# A minibinder for a Chloroflexota zinc-binding protein

The target is a zinc-binding protein from Chloroflexota, or possibly one domain of it. Its site includes loops near the N-terminus and around Ile81, and helices carrying Leu103, His110, Glu135 and Leu153.

Target: MGENHARLPDGRRICPHCHQTAIYDPAQARDLFERVARVITDQLGLGLNVGTEFTLVDHQHLQRLAAEAPANSTDDPGKVIGLFIRKGRQRVMYILYGLPRILFIQVVAHEWGHAWHRENCPLLDDLLNCEGFAEWVAYKALQALGAVKQAALMEQRDGLYGEGLRKMVSLEQQRKVAGVLDFCRRSE

Starting binder, 66 residues: MSDEEFYELMEALMSLFLTNRITFDEFVSLFRKDYPDLSEEEARKIIKDYFADYQKHHGFDPKYFQ

This is the structural model for those sequences.
Amino acid sequence: MGENHARLPDGRRICPHCHQTAIYDPAQARDLFERVARVITDQLGLGLNVGTEFTLVDHQHLQRLAAEAPANSTDDPGKVIGLFIRKGRQRVMYILYGLPRILFIQVVAHEWGHAWHRENCPLLDDLLNCEGFAEWVAYKALQALGAVKQAALMEQRDGLYGEGLRKMVSLEQQRKVAGVLDFCRRSE
Amino acid sequence: MSDEEFYELMEALMSLFLTNRITFDEFVSLFRKDYPDLSEEEARKIIKDYFADYQKHHGFDPKYFQ
């Protein structure tokens, strides 16, 4: 355990061995968001119907946003780390500042997957497939950005998220990326 | 296993845990795949100690670790 702890504006401390990857600078966060978005749109074809914007938020702001957003998620709203909410003619990605790089990528990609699902898959409401698809988007983004060990761990999970992910990975192996998208668009 | 490999594994597992993509029991199970000589009790203690340290140094609300 290191003795040199960085301090966040909302009182959080950062472990020194995680400090190098933690993202609390808005310009750095925006750059990584754009890299993740480019992977998702260019490699997976998951373009959204509206423009996108990004901002870092603290815990209190994020909790207020979560309380105001329509909630269809099974996630605990008190544990929300990121949200992707339509605001007029844009979708705004709200991410908690200070996240390690891997966690940042994972959250952005997973939420982007849900946004695309909402726009393109109106009949898909099966929890395994919904969360499996969003996890598959995160899995692909993590692989493309060099987090291979994280992606491998995602496949090993025994619960719903692991099962759902492996289903989408199997579909991709059989039918390519386009086949995964087609499955989700046509599923109920 | 080196300290670097330990922290890499813990960062990966913590990212899945903090987003509710694995349970605590799943965290322990995945951790023990890389540390097969540890008993379940030993692994749980190591992980709980890491949670306390992570929470303190990263400032997450205690509910994230329930």
């Amino acid at each position: 355990m290191g003795e040199n702890h960085a301090r966040l504006p909302d009182g959080r401390r950062i472990c020194p061995h995680c400090h190098q990857t933690a993202i609390y600078d808005p310009a750095q966060a925006r750059d990584l968001f754009e890299r993740v978005a480019r992977v998702i749109t260019d490699q997976l074809g998951l373009g959204l119907n509206v423009g996108t914007e990004f901002t870092l938020v603290d815990h209190q702001h994020l909790q207020r946003l979560a309380a105001e957003a329509p909630a269809n998620s099974t996630d605990d709203p008190g544990k929300v780390i990121g949200l992707f909410i339509r605001k007029g003619r844009q979708r705004v990605m709200y991410i908690l500042y200070g996240l390690p790089r891997i966690l940042f990528i994972q959250v952005v990609a997973h939420e982007w997957g849900h946004a695309w699902h909402r726009e393109n898959c109106p009949l898909l409401d099966d929890l395994l497939n919904c969360e499996g698809f969003a996890e598959w988007v995160a899995y692909k983004a993590l692989q493309a950005l060099g987090a291979v060990k994280q992606a491998a761990l995602m496949e090993q999970r025994d619960g719903l998220y692991g099962e759902g992910l492996r289903k989408m990975v199997s579909l991709e192996q059989q039918r390519k990326v386009a086949g995964v998208l087609d499955f989700c668009r046509r599923s109920e | 296993m080196s300290d670097e490999e330990f922290y890499e594994l813990m960062e990966a597992l913590m990212s899945l845990f903090l987003t509710n993509r694995i349970t605590f029991d799943e965290f322990v199970s995945l951790f023990r795949k890389d540390y097969p000589d540890l008993s379940e009790e030993e692994a749980r203690k190591i992980i709980k100690d890491y949670f306390a340290d992570y929470q303190k140094h990263h400032g997450f609300d205690p509910k994230y670790f329930q």

Every structure and binding outcome here is computed, and none is measured in an assay. Each variant is compared with the baseline, the best design so far.

## Around the target's Glu135 and Leu103

Q: The binder's Arg21 pairs with the target's Glu135, hydrogen-bonds to His110 and lies against Tyr161, while binder Gly59 only grazes the target. Weaker or stronger: the binder with R21F+G59T?

A: Much weaker, in prediction, and no reliable complex emerges. Phenylalanine cannot form a salt bridge, a plausible cause, though either edit could be responsible.

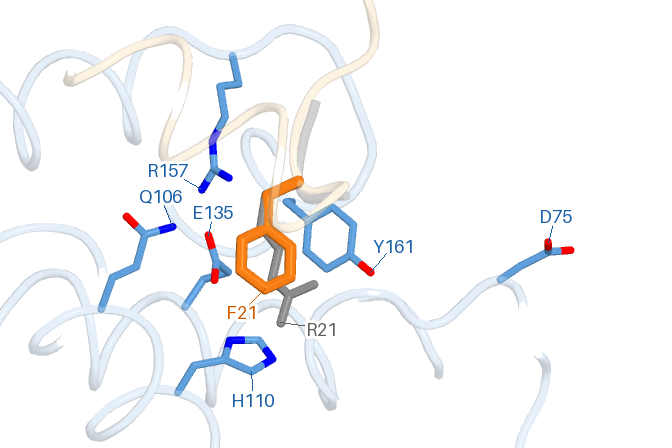
R21F near the target's His110, Glu135 and Tyr161, with the old side chain gray, the new one orange and target residues blue. In every panel, a dashed line is a polar contact in that particular model; a bond that most other predictions lack is treated as absent in the text.

Q: Binder Ser15 rests on target Leu103, and its backbone bonds to Gln106. Does S15A improve predicted binding, or is it a liability?

A: Neither; it is about neutral, and the baseline stays. The binder shifts, but alanine keeps both contacts, suggesting that the hydroxyl is dispensable.

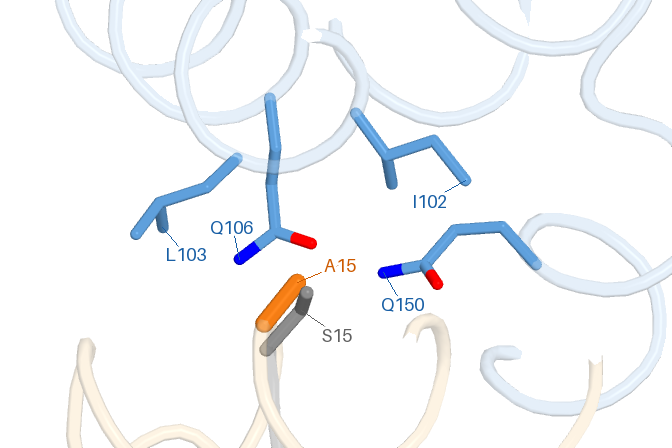
S15A beside the target's Leu103 and Gln106.

## The target's N-terminal and Ile81 loops

Q: Binder His57 lies against target Met1, His5, Arg13 and Cys15, with backbone bonds to Arg13 and Ile14. Does H57I favour binding or disfavour it?

A: The prediction strongly disfavours it. Isoleucine touches target His5, Ile14 and Cys15 but loses Met1 and the Ile14 backbone bond. Its branched shape may suit this backbone pairing poorly.

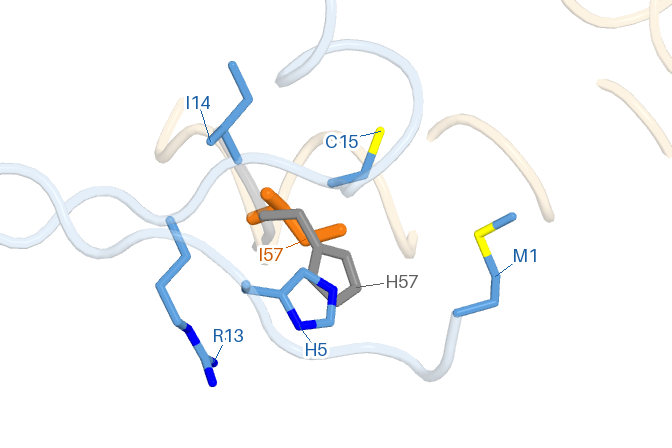
H57I among the target's Met1, His5, Arg13, Ile14 and Cys15.

Q: Binder Leu18 just brushes target Ile81 and Leu103. Before I put L18Y on the order sheet, does it hurt binding?

A: Yes, predicted binding suffers badly. Tyrosine reaches target Ile81, while binder Phe60 loses that same partner. The larger ring may crowd its neighbours.

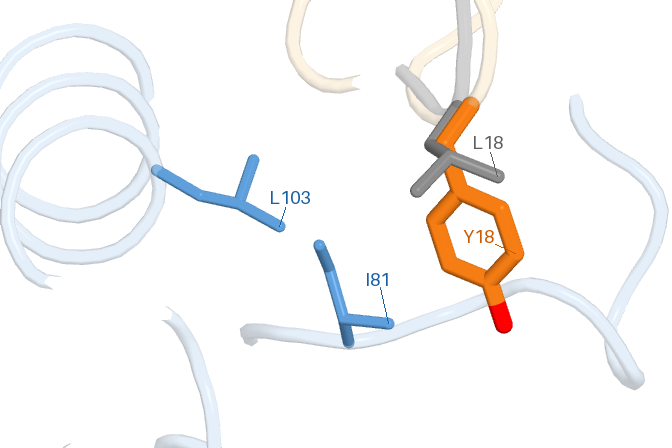
L18Y near the target's Ile81 and Leu103.

Q: Binder Phe60 sits against target Ile81. May I ask whether F60H is bad news for binding?

A: Yes, the model says it is. Histidine finds no lasting partner, and binder Lys63 and Tyr64 lose their bonds to target Lys79. A polar ring probably suits this greasy patch less well.

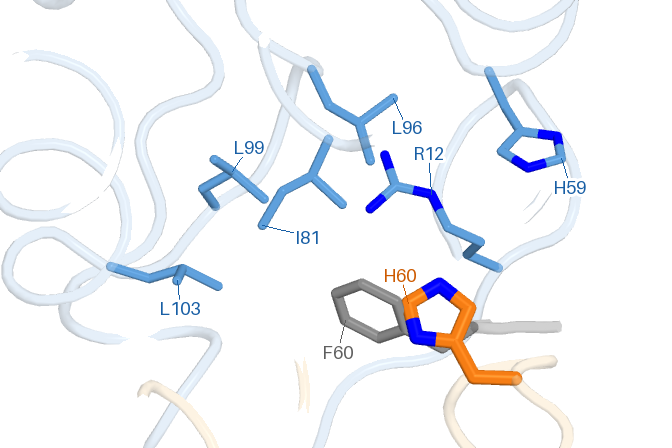
F60H near the target's Ile81, Leu96, Leu99 and Leu103.

Q: Return to binder Leu18, loosely facing target Ile81 and Leu103. Does L18Q undermine what the baseline does well?

A: Yes, it undermines predicted binding. Glutamine meets target Leu103, but the binder moves and its Leu9, Ala12 and Phe60 lose packing. An amide is probably ill matched to these hydrocarbon neighbours.

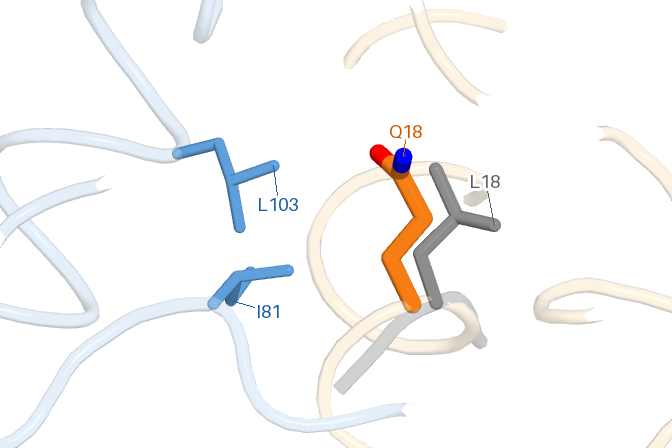
L18Q near the target's Ile81 and Leu103.

Q: Binder His57 still pairs its backbone with target Arg13 and Ile14. Weaker or stronger with H57R?

A: Far weaker, as modelled. The binder repositions, and arginine hydrogen-bonds to target Tyr24 instead. That bond apparently cannot compensate for the lost pairing.

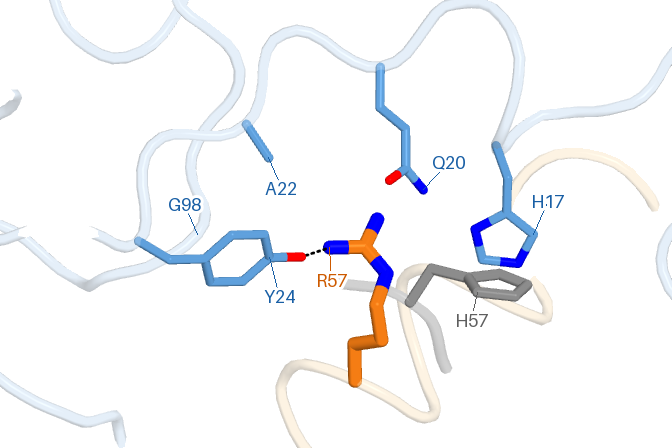
H57R near the target's Gln20, Ala22 and Tyr24, with the old binder laid onto the new pose.

## Along the binder's helices and tail

Q: Binder Ser15 touches target Leu103 and Gln106, and binder Thr19 hydrogen-bonds to Gln106. Does S15Y+T19R improve binding, or is it a liability?

A: It is a serious predicted liability. The tyrosine bonds to target Glu135, and the arginine forms salt bridges with Asp75 and Glu111. Yet binder Leu9 and Leu16 lose target Leu153 and Met154. Together, the larger side chains may lever the helix out of place.

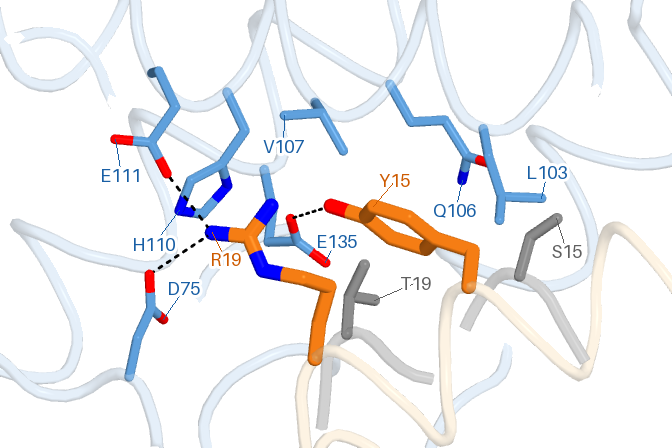
S15Y+T19R among the target's Asp75, Leu103, Gln106, Glu111 and Glu135.

Q: Binder Tyr7 leans on target His17, and binder Glu26 bonds to the backbone of target Asp158 and Gly159. Does Y7F+E26R favour binding or disfavour it?

A: It heavily disfavours predicted binding, leaving no dependable placement. Arginine cannot accept hydrogen bonds as glutamate does, but the missing tyrosine hydroxyl may also matter.

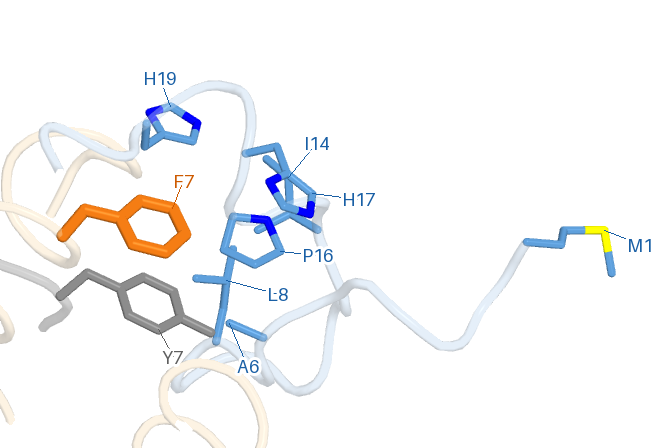
Y7F near the target's Ile14, Pro16, His17 and His19.

Q: Binder His58 engages target Arg12 to Cys15 and Cys18, while binder Tyr64 touches target His59, Lys79, Val80 and Ile81. Before I order H58A+Y64D, does it hurt binding?

A: Yes, severely, in the model. Alanine holds no steady contact, and aspartate only skims target Lys79. Losing both rings probably loosens this end, though their shares cannot be separated.

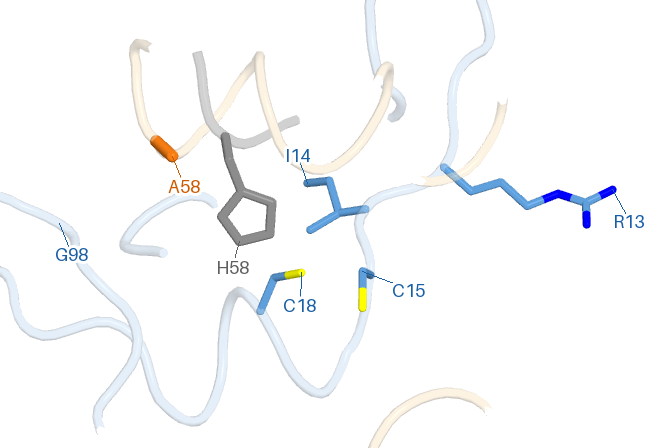
H58A near the target's Arg13, Ile14, Cys15 and Cys18.

Q: Binder Leu18 remains in light contact with target Ile81 and Leu103. If you don't mind my asking, is L18V bad news for binding?

A: No, the prediction is good news, and this variant becomes the baseline. Valine settles against target Leu103, and the binder shifts so that its Phe6, Tyr7 and Tyr50 meet target Ile14. Unlike tyrosine or glutamine, valine is both small and nonpolar, which may allow a closer fit.

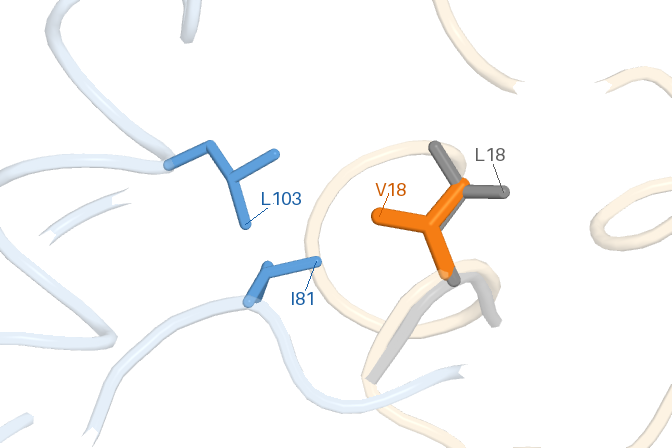
L18V near the target's Ile81 and Leu103.

## Around the target's Leu153 and Arg157

Q: Binder Leu30 rests against target Gln156. Does L30W undermine the new baseline?

A: Yes, computed binding declines. Tryptophan adds target Leu153 and Arg157, but binder Leu9 loses Leu153 and binder Arg21 loses its packing against target His110. The ring seems to displace useful contacts.

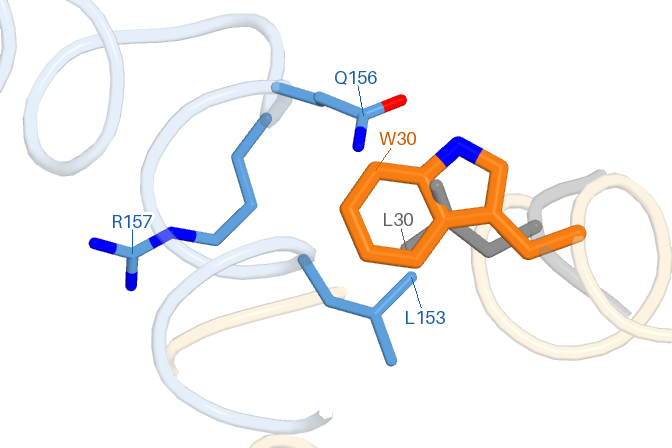
L30W beside the target's Leu153, Gln156 and Arg157.

Q: Binder Leu13 covers target Leu153, and binder Arg21 holds target His110, Glu135 and Tyr161. Weaker or stronger with L13A+R21G?

A: Predicted to be much weaker, with no trustworthy complex. The edits strip away hydrophobic surface and a salt bridge together, so neither can be singled out.

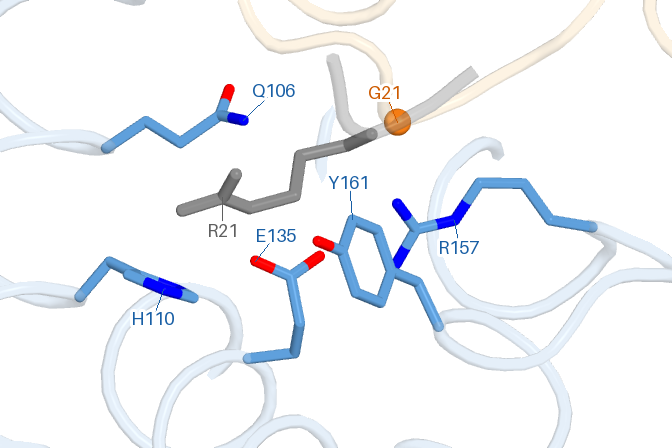
R21G near the target's His110, Glu135 and Tyr161.

## The binder's third helix and the target's Pro16

Q: In the current baseline, binder His57 only grazes target Pro16, His19 and Tyr24. Does H57I improve binding here, or is it a liability?

A: It improves predicted binding and is carried forward. Isoleucine nestles against target Pro16 and Gln20, with a backbone bond to Tyr24. The same edit fared badly before L18V; the likely difference is that the shifted binder has no Arg13 and Ile14 pairing to lose at this position.

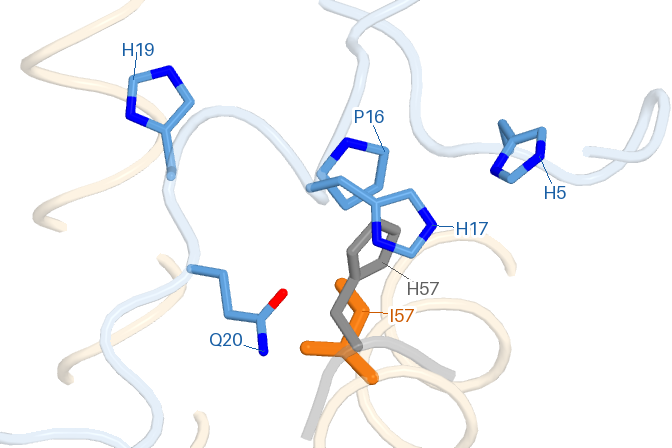
H57I near the target's Pro16, His17, His19 and Gln20.

Q: Binder Asp53 touches target His5 and Pro16 and bonds to Ala6's backbone. Binder Phe60 now lies against target Ile81, Leu99 and Leu103. Does D53E+F60L favour binding or disfavour it?

A: The model favours it, and both edits join the baseline. Glutamate keeps target Pro16 and hydrogen-bonds to His17, while leucine touches its hydrophobic patch only lightly. Longer reach at position 53 or reduced bulk at 60 could each explain the gain.

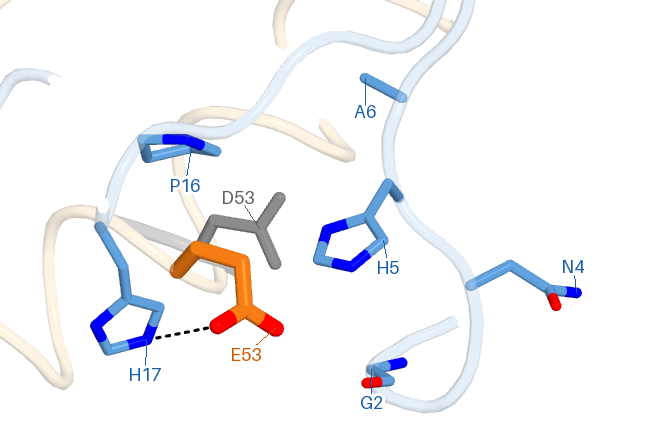
D53E near the target's His5, Ala6, Pro16 and His17.

## Across the interface, from Glu135 to Ile14 and Arg157

Q: Binder Arg21 still engages target His110, Glu135 and Tyr161. Before R21V goes on the order sheet, does it hurt binding?

A: Yes, predicted binding suffers greatly, and no convincing complex forms. This edit isolates the arginine, whose reach, charge and hydrogen bonding appear to anchor the binder.

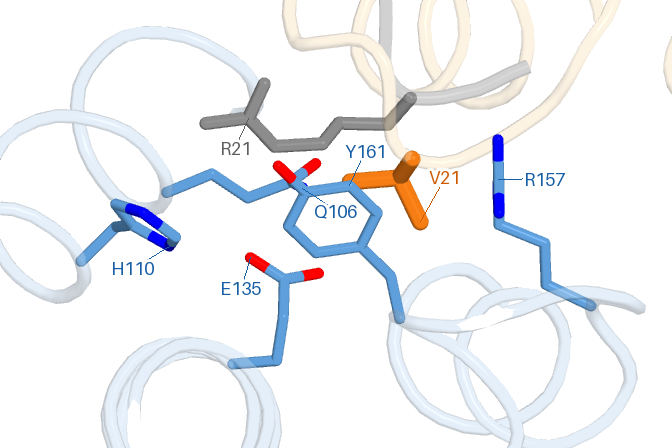
R21V near the target's His110, Glu135 and Tyr161.

Q: Binder Glu11 skims target Pro100 and Ile102, and binder Tyr50 lies across target Ile14 and Pro16. Might I ask whether E11F+Y50M is bad news?

A: Yes, very bad news in prediction. Phenylalanine finds target Cys18, but methionine has no stable partner, and binder Phe6 leaves target Ile14 as the binder moves. Losing aromatic cover there may contribute, though neither edit is tested alone.

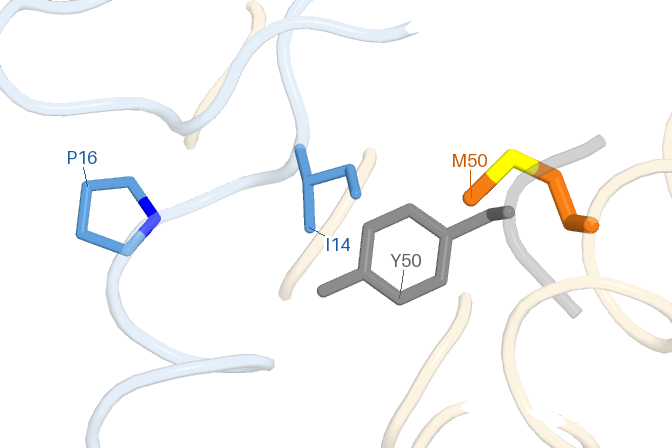
Y50M near the target's Ile14 and Pro16.

Q: Binder Ile22 presses against target Arg157. Does I22A undermine the baseline?

A: Yes, it sharply undermines modelled binding. Alanine still touches Arg157, so that contact does not explain the result. The binder shifts and its Tyr50 loses target Ile14, hinting that isoleucine's bulk helps set the orientation.

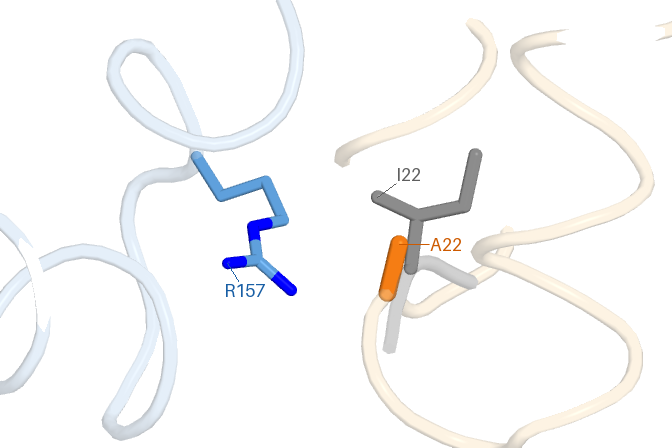
I22A beside the target's Arg157.

## The interface as a whole

The best design carries L18V+D53E+H57I+F60L. It is predicted to bind far better than the start, with a confidently modelled interface.

Final binder: MSDEEFYELMEALMSLFVTNRITFDEFVSLFRKDYPDLSEEEARKIIKDYFAEYQKIHGLDPKYFQ

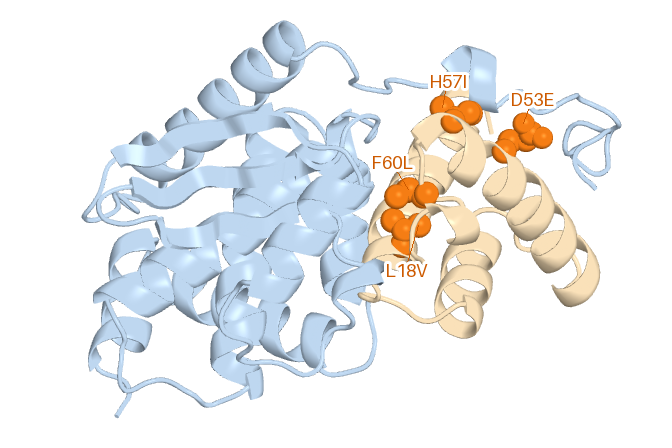
The whole final complex, with the target pale blue, the binder pale orange and side chains that differ from the start as orange spheres.

What does this target want? The predictions favour arginine at binder position 21, reaching target Glu135 and His110, with a substantial hydrophobic side chain beside it at 22. They favour small, nonpolar valine at 18, facing target Leu103, and accept serine or alanine at 15.

In the best model, binder Leu9, Leu13 and Leu16 cover the target helix bearing Leu153 and Met154, while binder Phe6 and Tyr50 cover target Ile14, although none is tested alone. Once Val18 is present, isoleucine at 57 is favoured against target Pro16. Glu53 and Leu60 are supported only as a pair.

The predictions discourage shortening Arg21 or Ile22, adding bulk at 18 or 30, enlarging 15 and 19 together, and placing polar residues such as Gln18 or His60 against hydrophobic patches. They favour judging each edit by the whole interface, since new contacts often come at the cost of old ones.